Student: The target is an acyl carrier protein, with this sequence: MSIDSTAPTPAPGPASDGFTLDDYVRFVNDEIGMPLAPEQVAADFDELPDWDSLYLLKLVTALEPAIGRKVPVGKVLEARSLKEIYELAVTG

The starting binder is a nanobody, with this sequence: QLQLVESGGGLVQAGGSLRLSCTASGSTGIMGWFRQGPGKEREFVAVIDMREGSTYYVDSVKGRFTISRDNAKNTLYLQMNSLKSEDTAVYYCAAIQEGGSRLDYWGKGTRVTVSS

Computed backbone of the complex, before any changes:
Amino acid sequence: MSIDSTAPTPAPGPASDGFTLDDYVRFVNDEIGMPLAPEQVAADFDELPDWDSLYLLKLVTALEPAIGRKVPVGKVLEARSLKEIYELAVTG
Amino acid sequence: QLQLVESGGGLVQAGGSLRLSCTASGSTGIMGWFRQGPGKEREFVAVIDMREGSTYYVDSVKGRFTISRDNAKNTLYLQMNSLKSEDTAVYYCAAIQEGGSRLDYWGKGTRVTVSS
Repeated sequence: MSIDSTAPTPAPGPASDGFTLDDYVRFVNDEIGMPLAPEQVAADFDELPDWDSLYLLKLVTALEPAIGRKVPVGKVLEARSLKEIYELAVTG
Repeated sequence: QLQLVESGGGLVQAGGSLRLSCTASGSTGIMGWFRQGPGKEREFVAVIDMREGSTYYVDSVKGRFTISRDNAKNTLYLQMNSLKSEDTAVYYCAAIQEGGSRLDYWGKGTRVTVSS
């Protein structure tokens, strides 16, 4: 029987390497408060019944400190899915 | 169908100020300003959440430009101070309609020329 032990999960805050799509889905649910299932992340916004453009700016402003880098807001405002926003944020 | 009409552009000396307006024909969720300089691609300038008032600016205009709104008039403003020749562009108002998903609505633009 082993041991141990992993280090504690890092606290929320400026993200580094390893901000995964799973992390992003949880972030959207927990921090933004928009219900999102993992299979919905690639859906066009027109197909997301809970999507409201109000979430866009909330998401961008919360996401920058969480991942520790600038998000290209102009491109994000023109994205068609939450997955596109994630990709812009992590490669940016 | 939402219509956006910009005004307030003109010729101004470097260091000067100018205020742009954009009036929407109906309610909006998000409104913002983009600009296109000579020979350049259109670029983001600033955006505001019309309901909650949160704003975001491109770094090159922070401290010089202020975006604001007047919901009673469905109007977006851009106060531009300390203007530089690099700010010369056609400025476009853009909006996500209330209940909409994306920046589907764009004005025809208003020209700002900053002379040195």

How does it sit on the target?

Tutor: The structures are computer models, and every effect on binding is predicted from them rather than measured. Numbering runs sequentially along each chain, with no antibody scheme, and residues are the binder's unless I assign them to the target.

Phe44, Val47 and Leu103 cover a hydrophobic patch around the target's Leu57, Val73 and Leu77, with Ile30 and Tyr56 on neighbouring helical surface. Arg42, Arg51 and Asp59 form salt bridges with the target's Glu78, Asp52 and Lys70, respectively. Ser101 and Arg102 reach the target's loops at Asp46 and Arg80.

Student: The first step is Gly29Asp, at a glycine that grazes the target's Ser53. What is the expected affinity change?

Tutor: An increase, so Asp29 is carried forward. It hydrogen-bonds to that serine, which seems to outweigh the cost of approaching the target's negative Asp52.

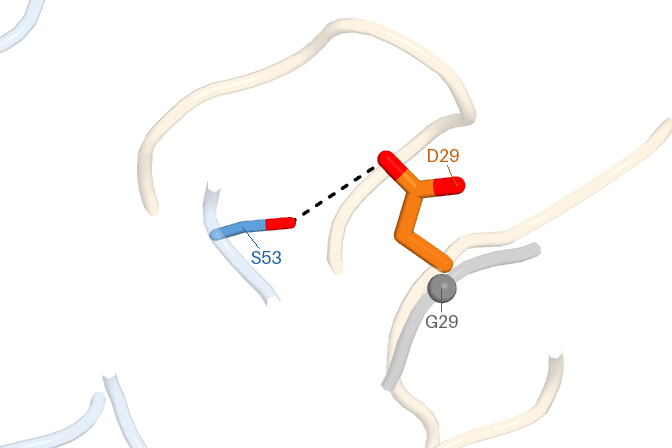
Gly29Asp beside the target's Ser53, with the old side chain gray, the new one orange and target residues blue. Here and below, any dashes link polar atoms that lie close in one sampled model; a bond that most other predictions lack is treated as absent in the text.

Student: Asp29Pro/Gly100Ser replaces that aspartate and a glycine also near the target's Ser53. Describe the change in predicted affinity.

Tutor: It falls sharply against the best design so far. Both new residues make only faint contact, the hydrogen bond disappears, and Ile30 leaves the target's Leu56. Proline may distort the loop, though either replacement could be responsible.

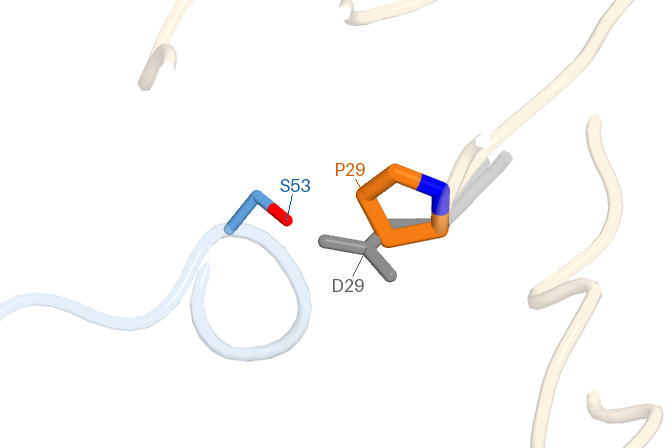
Asp29Pro beside the target's Ser53.

Student: Gly100Pro/Arg102Pro changes the same glycine and an arginine that now pairs with the target's Asp44 and Asp46 while lying against its Arg80. Is the binder predicted to be weaker?

Tutor: Yes, much weaker. Pro100 meets the target's Phe45 and Pro102 its Glu78 and Arg80, but the salt bridges go, as does Ser101's hydrogen bond to the target's Asp46. Lost polar bonds and a stiffer backbone may both contribute.

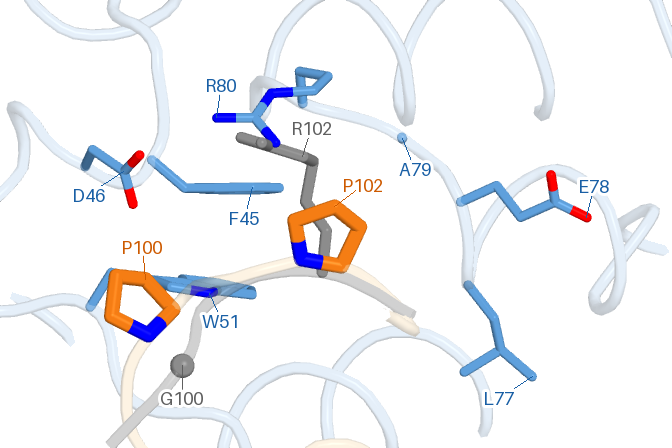
Gly100Pro/Arg102Pro among the target's Phe45, Asp46, Glu78 and Arg80.

Student: Val47 rests on the target's Leu57 and Leu77. What should Val47Lys do to affinity?

Tutor: A large decrease is predicted, and the binder has no reliable placement. Burying a charge between leucines is probably too costly.

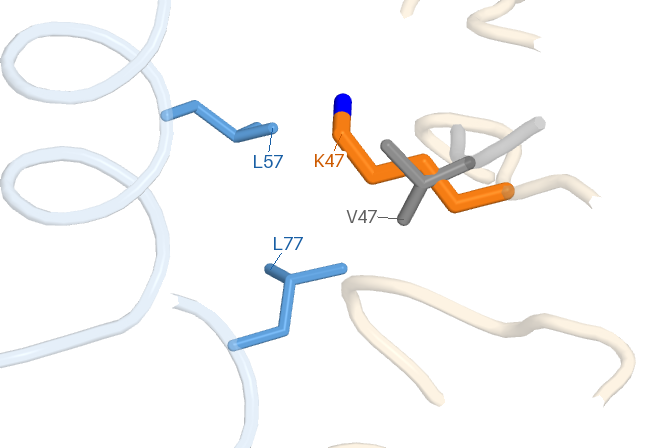
Val47Lys with the target's Leu57 and Leu77.

Student: Leu103 lies against the target's Leu77 and Glu78. How does predicted affinity respond to Leu103Asn?

Tutor: It drops steeply, and no convincing complex emerges. Asparagine is close to leucine in size but polar, which suggests that this spot needs hydrophobic contact.

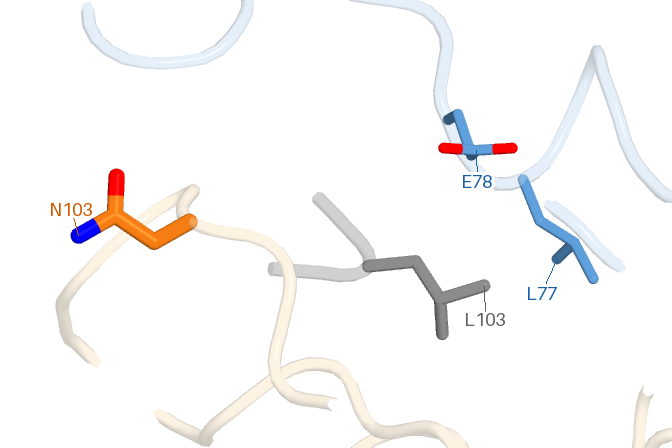
Leu103Asn laid onto the earlier design's pose, by the target's Leu77 and Glu78.

Student: Asp29Gly/Met50Arg changes the aspartate bonded to the target's Ser53 and a methionine with no lasting contact. Does modelled binding weaken?

Tutor: Yes, it weakens. Both new residues only brush the target's Leu54, although Asp49 gains contact with its Leu57. Undoing the first step could explain the loss, so Arg50's own effect is unclear.

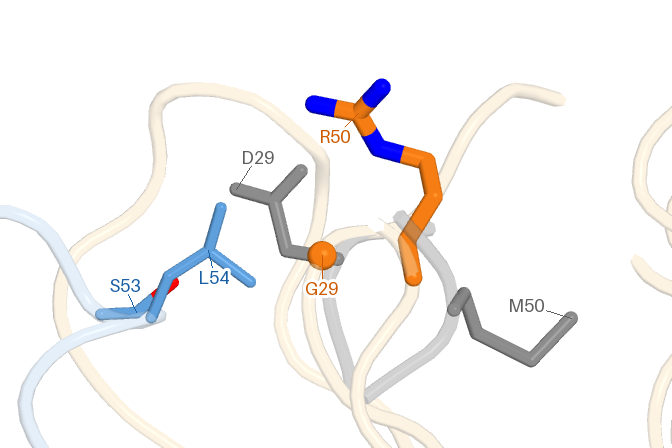
Asp29Gly/Met50Arg near the target's Ser53 and Leu54.

Student: Ser54 just reaches the target's Leu57. What affinity change is expected from Ser54Asp?

Tutor: None to speak of, so serine stays. Aspartate makes the same glancing contact, and its charge probably remains in water.

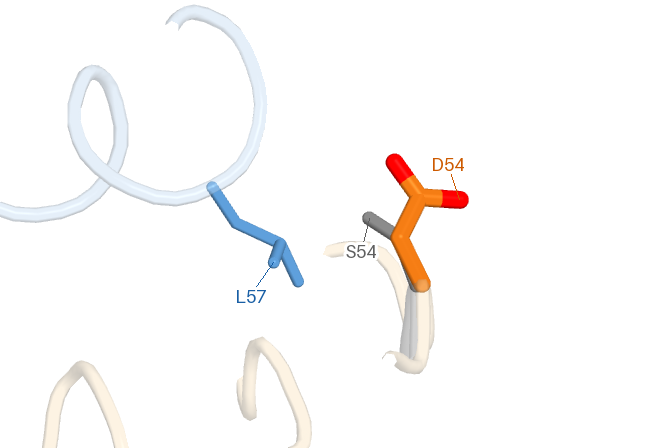
Ser54Asp beside the target's Leu57.

Student: Asp29Gly/Arg51Glu again removes Asp29, along with an arginine that pairs with the target's Asp52 and leans on its Leu54. Describe the predicted effect.

Tutor: Predicted affinity falls. Gly29 holds no consistent contact, and Glu51 merely skims that leucine, without a salt bridge. Reversing the charge near an acid plausibly hurts, but glycine at 29 is already less favorable by itself.

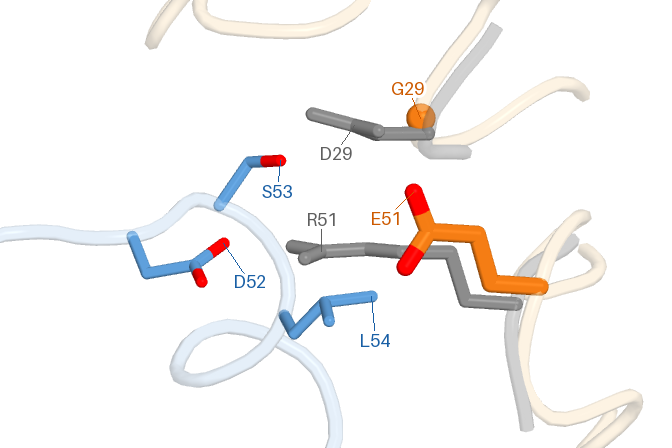
Asp29Gly/Arg51Glu with the target's Asp52, Ser53 and Leu54.

Student: Gln97Glu/Glu98Ser alters two residues with no stable hold on the target. Is this binder expected to be weaker?

Tutor: Not weaker, just about equivalent, and the pair is not kept. The new residues don't engage the target either, which probably explains the indifference.

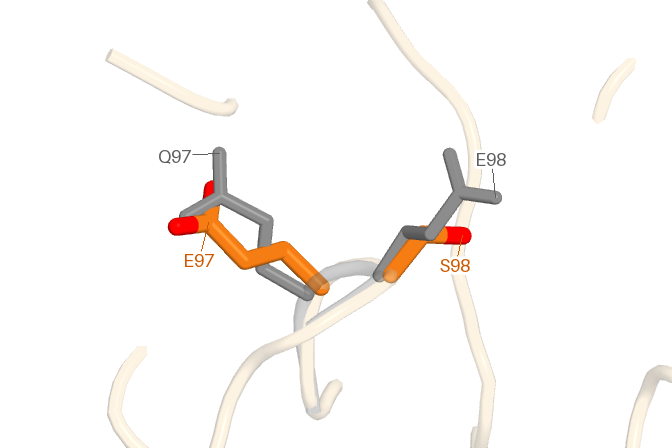
Gln97Glu/Glu98Ser, with no target residue close enough to draw.

Student: In the best design so far, Ile30 nestles against the target's Leu54 and Leu56. What is the expected affinity change for Ile30Arg?

Tutor: A large decrease, with no dependable binding pose. As at position 47, a long, charged side chain seems ill suited to a surface of leucines.

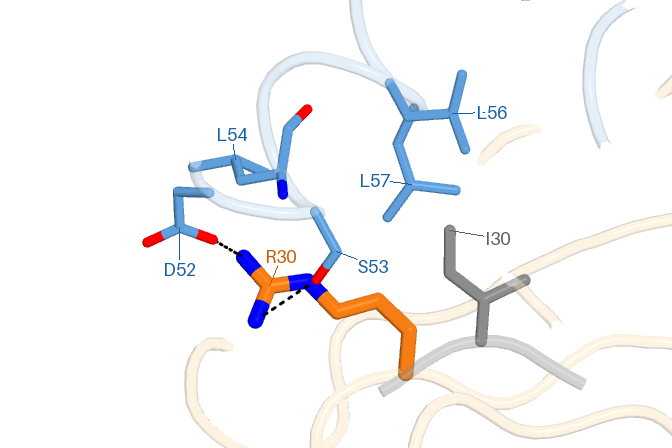
Ile30Arg among the target's Ser53, Leu54, Leu56 and Leu57.

Student: Asp49Gly/Leu103Tyr changes an aspartate touching the target's Leu54 and the leucine on its Leu77 and Glu78. What happens to predicted affinity?

Tutor: It falls. Gly49 scarcely reaches the target's Leu57, and Tyr103 keeps the target's Leu77 but loses its Glu78. Ile30 and Arg51 lose some packing too. A gap at 49 or excess bulk at 103 could each be to blame.

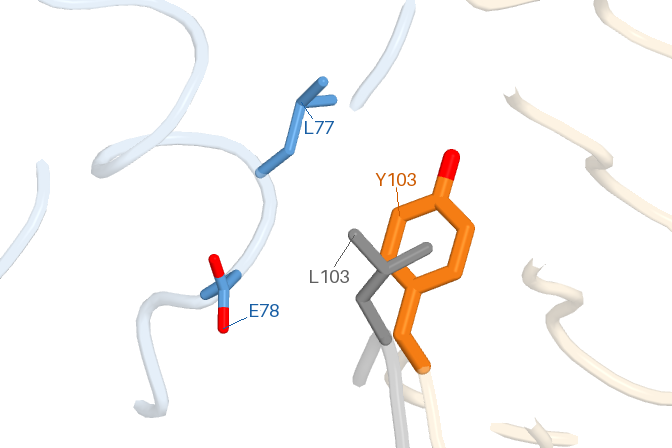
Leu103Tyr by the target's Leu77 and Glu78.

Student: Asp49Leu replaces only that aspartate on the target's Leu54. Does it make a weaker binder in the models?

Tutor: Yes, a weaker one is predicted. Leu49 settles on the target's Leu57, but Arg51 loses its salt bridge and packing, and Ile30 leaves the target's Leu56. Asp49 may help position its neighbours, so adding a hydrophobic side chain near leucines need not pay.

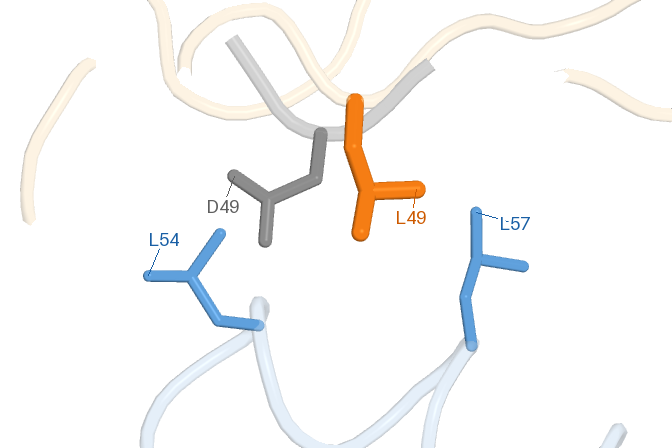
Asp49Leu with the target's Leu54 and Leu57.

Student: Tyr56 covers the target's Val60, Glu64 and Val73 and hydrogen-bonds to that glutamate. What affinity change is expected for Tyr56Val?

Tutor: Hardly any, and tyrosine stays. Of those partners, Val56 retains only the target's Val73, and Ile30 loses some packing. The contacts don't explain why this costs so little.

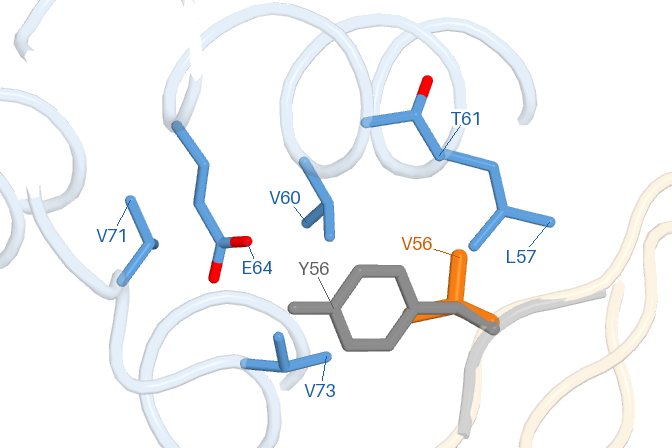
Tyr56Val facing the target's Val60, Glu64 and Val73.

Student: Gly100Ala/Leu103Asn alters the glycine near the target's Ser53 and the leucine on its Leu77 and Glu78. Describe the change in predicted affinity.

Tutor: It falls a long way, leaving no trustworthy pose. Leu103Asn does that alone, so this says little about alanine at 100.

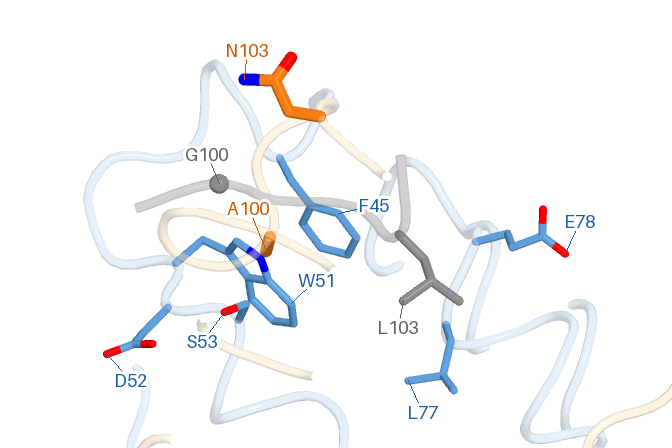
Gly100Ala/Leu103Asn laid onto the earlier design's pose, near the target's Phe45, Ser53, Leu77 and Glu78.

Student: Arg102His replaces the arginine that bridges to the target's Asp44 and Asp46 beside its Arg80. Is predicted binding weaker?

Tutor: Not weaker; stronger, in fact, and His102 joins Asp29 in the best design so far. It hydrogen-bonds to all three of those residues and rests against the target's Phe45 and Arg80. Among other shifts, Asp104 pairs with that arginine and Trp106 meets the target's Glu78. A mostly neutral histidine probably preserves polar bonding while easing repulsion between positive charges.

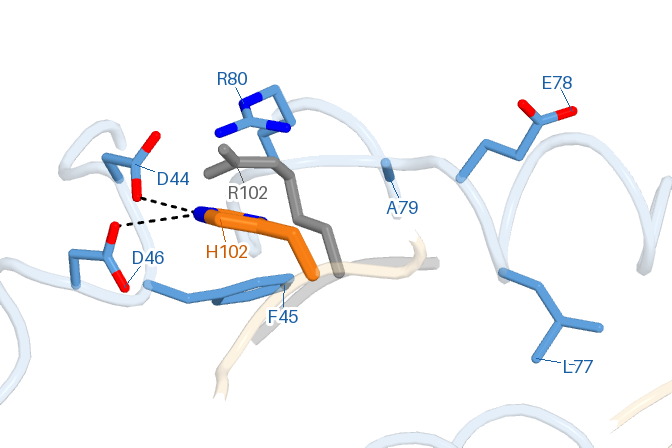
Arg102His among the target's Asp44, Phe45, Asp46 and Arg80.

Student: The binder's Glu52 lightly touches the target's Leu54. What is the expected affinity change for Glu52Asp?

Tutor: Nothing appreciable, so glutamate stays. The shorter acid keeps the charge and the light contact. The new Asp104 and Trp106 contacts vanish, suggesting that they matter little.

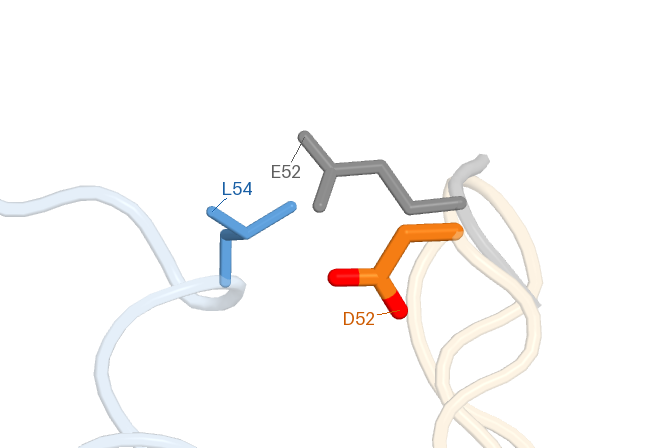
Glu52Asp beside the target's Leu54.

Student: Ser54Asp returns, now alongside His102, with the serine still at the fringe of the target's Leu57. How does predicted affinity move?

Tutor: It holds steady, and serine again stays. Asp54 remains peripheral, and Tyr56 loses contact with the target's Thr61 at no evident cost.

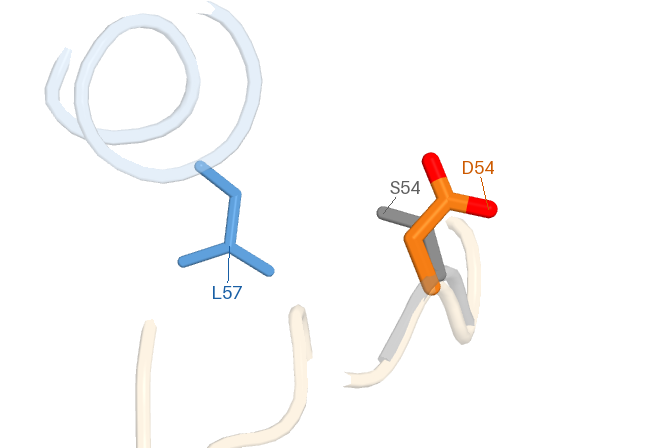
Ser54Asp near the target's Leu57.

Student: His102Glu replaces the histidine bonded to the target's Asp44, Asp46 and Arg80. Would the binder be weaker?

Tutor: Yes, far weaker by prediction, with no credible docked arrangement. Glutamate might suit the arginine, but repulsion from the aspartates probably dominates.

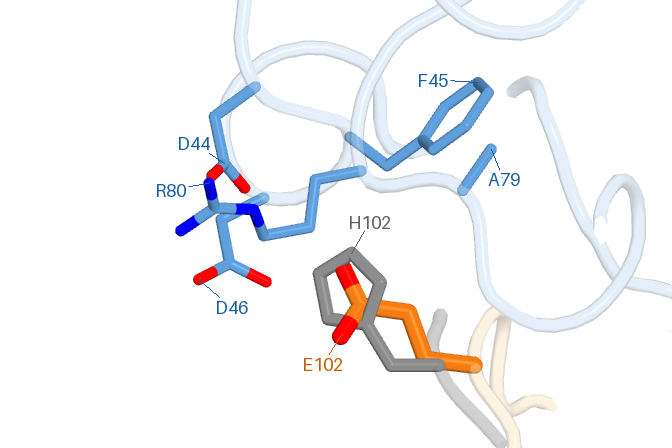
His102Glu among the target's Asp44, Phe45, Asp46 and Arg80.

Student: In Met50Arg/Ser101Tyr, the methionine has no regular partner, while the serine touches the target's Phe45 and hydrogen-bonds to its Asp46. What affinity change is expected?

Tutor: An increase, and both replacements are kept. Arg50 lies along the target's Leu54, and Tyr101 against its Phe45 and Asp46. Asp29 regains its bond to the target's Ser53 and meets its Leu54, while His102 gives up some contacts. The larger side chains probably cover more surface, but neither is tested alone.

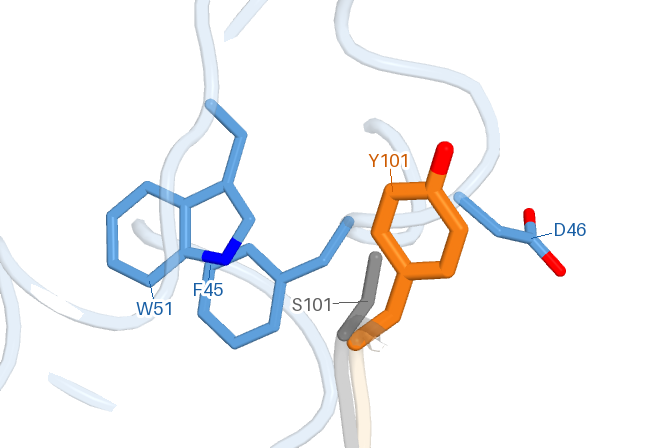
Ser101Tyr with the target's Phe45, Asp46 and Trp51.

Student: Which design is best overall?

Tutor: The one carrying Gly29Asp/Met50Arg/Ser101Tyr/Arg102His. It is predicted to bind far better than the start, with a confidently modelled interface. Its sequence is: QLQLVESGGGLVQAGGSLRLSCTASGSTDIMGWFRQGPGKEREFVAVIDRREGSTYYVDSVKGRFTISRDNAKNTLYLQMNSLKSEDTAVYYCAAIQEGGYHLDYWGKGTRVTVSS

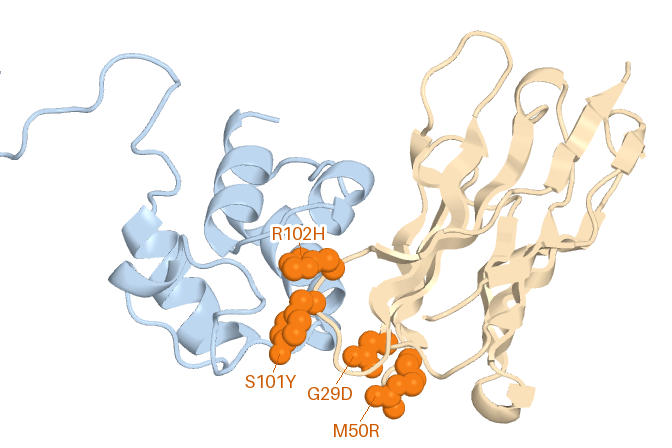
The whole final complex, with the target pale blue, the binder pale orange and side chains that differ from the start as orange spheres.

Student: What does this target want from a binder?

Tutor: The predictions favor a hydrophobic centre, with Val47 on the target's Leu57 and Leu77 and Leu103 also on that second leucine. They prefer isoleucine to arginine at 30, although Ile30 is not among the final contacts. Phe44 and the salt bridges from Arg42 and Asp59 persist, but no step tests them.

Around that centre, they favor aspartate at 29, accepting a hydrogen bond from the target's Ser53, and aspartate over leucine at 49. At 102, amid the target's mixed charges, histidine does better than either arginine or glutamate. Arg50 and Tyr101 help as a pair, apparently through added packing. The replacements at 52, 54, 56, 97 and 98 make little difference.

The predictions argue against positive charge at 30 or 47, a small polar residue at 103 and an acid at 102. They also disfavor the variants with prolines in the contacting loops, though no proline is tested alone.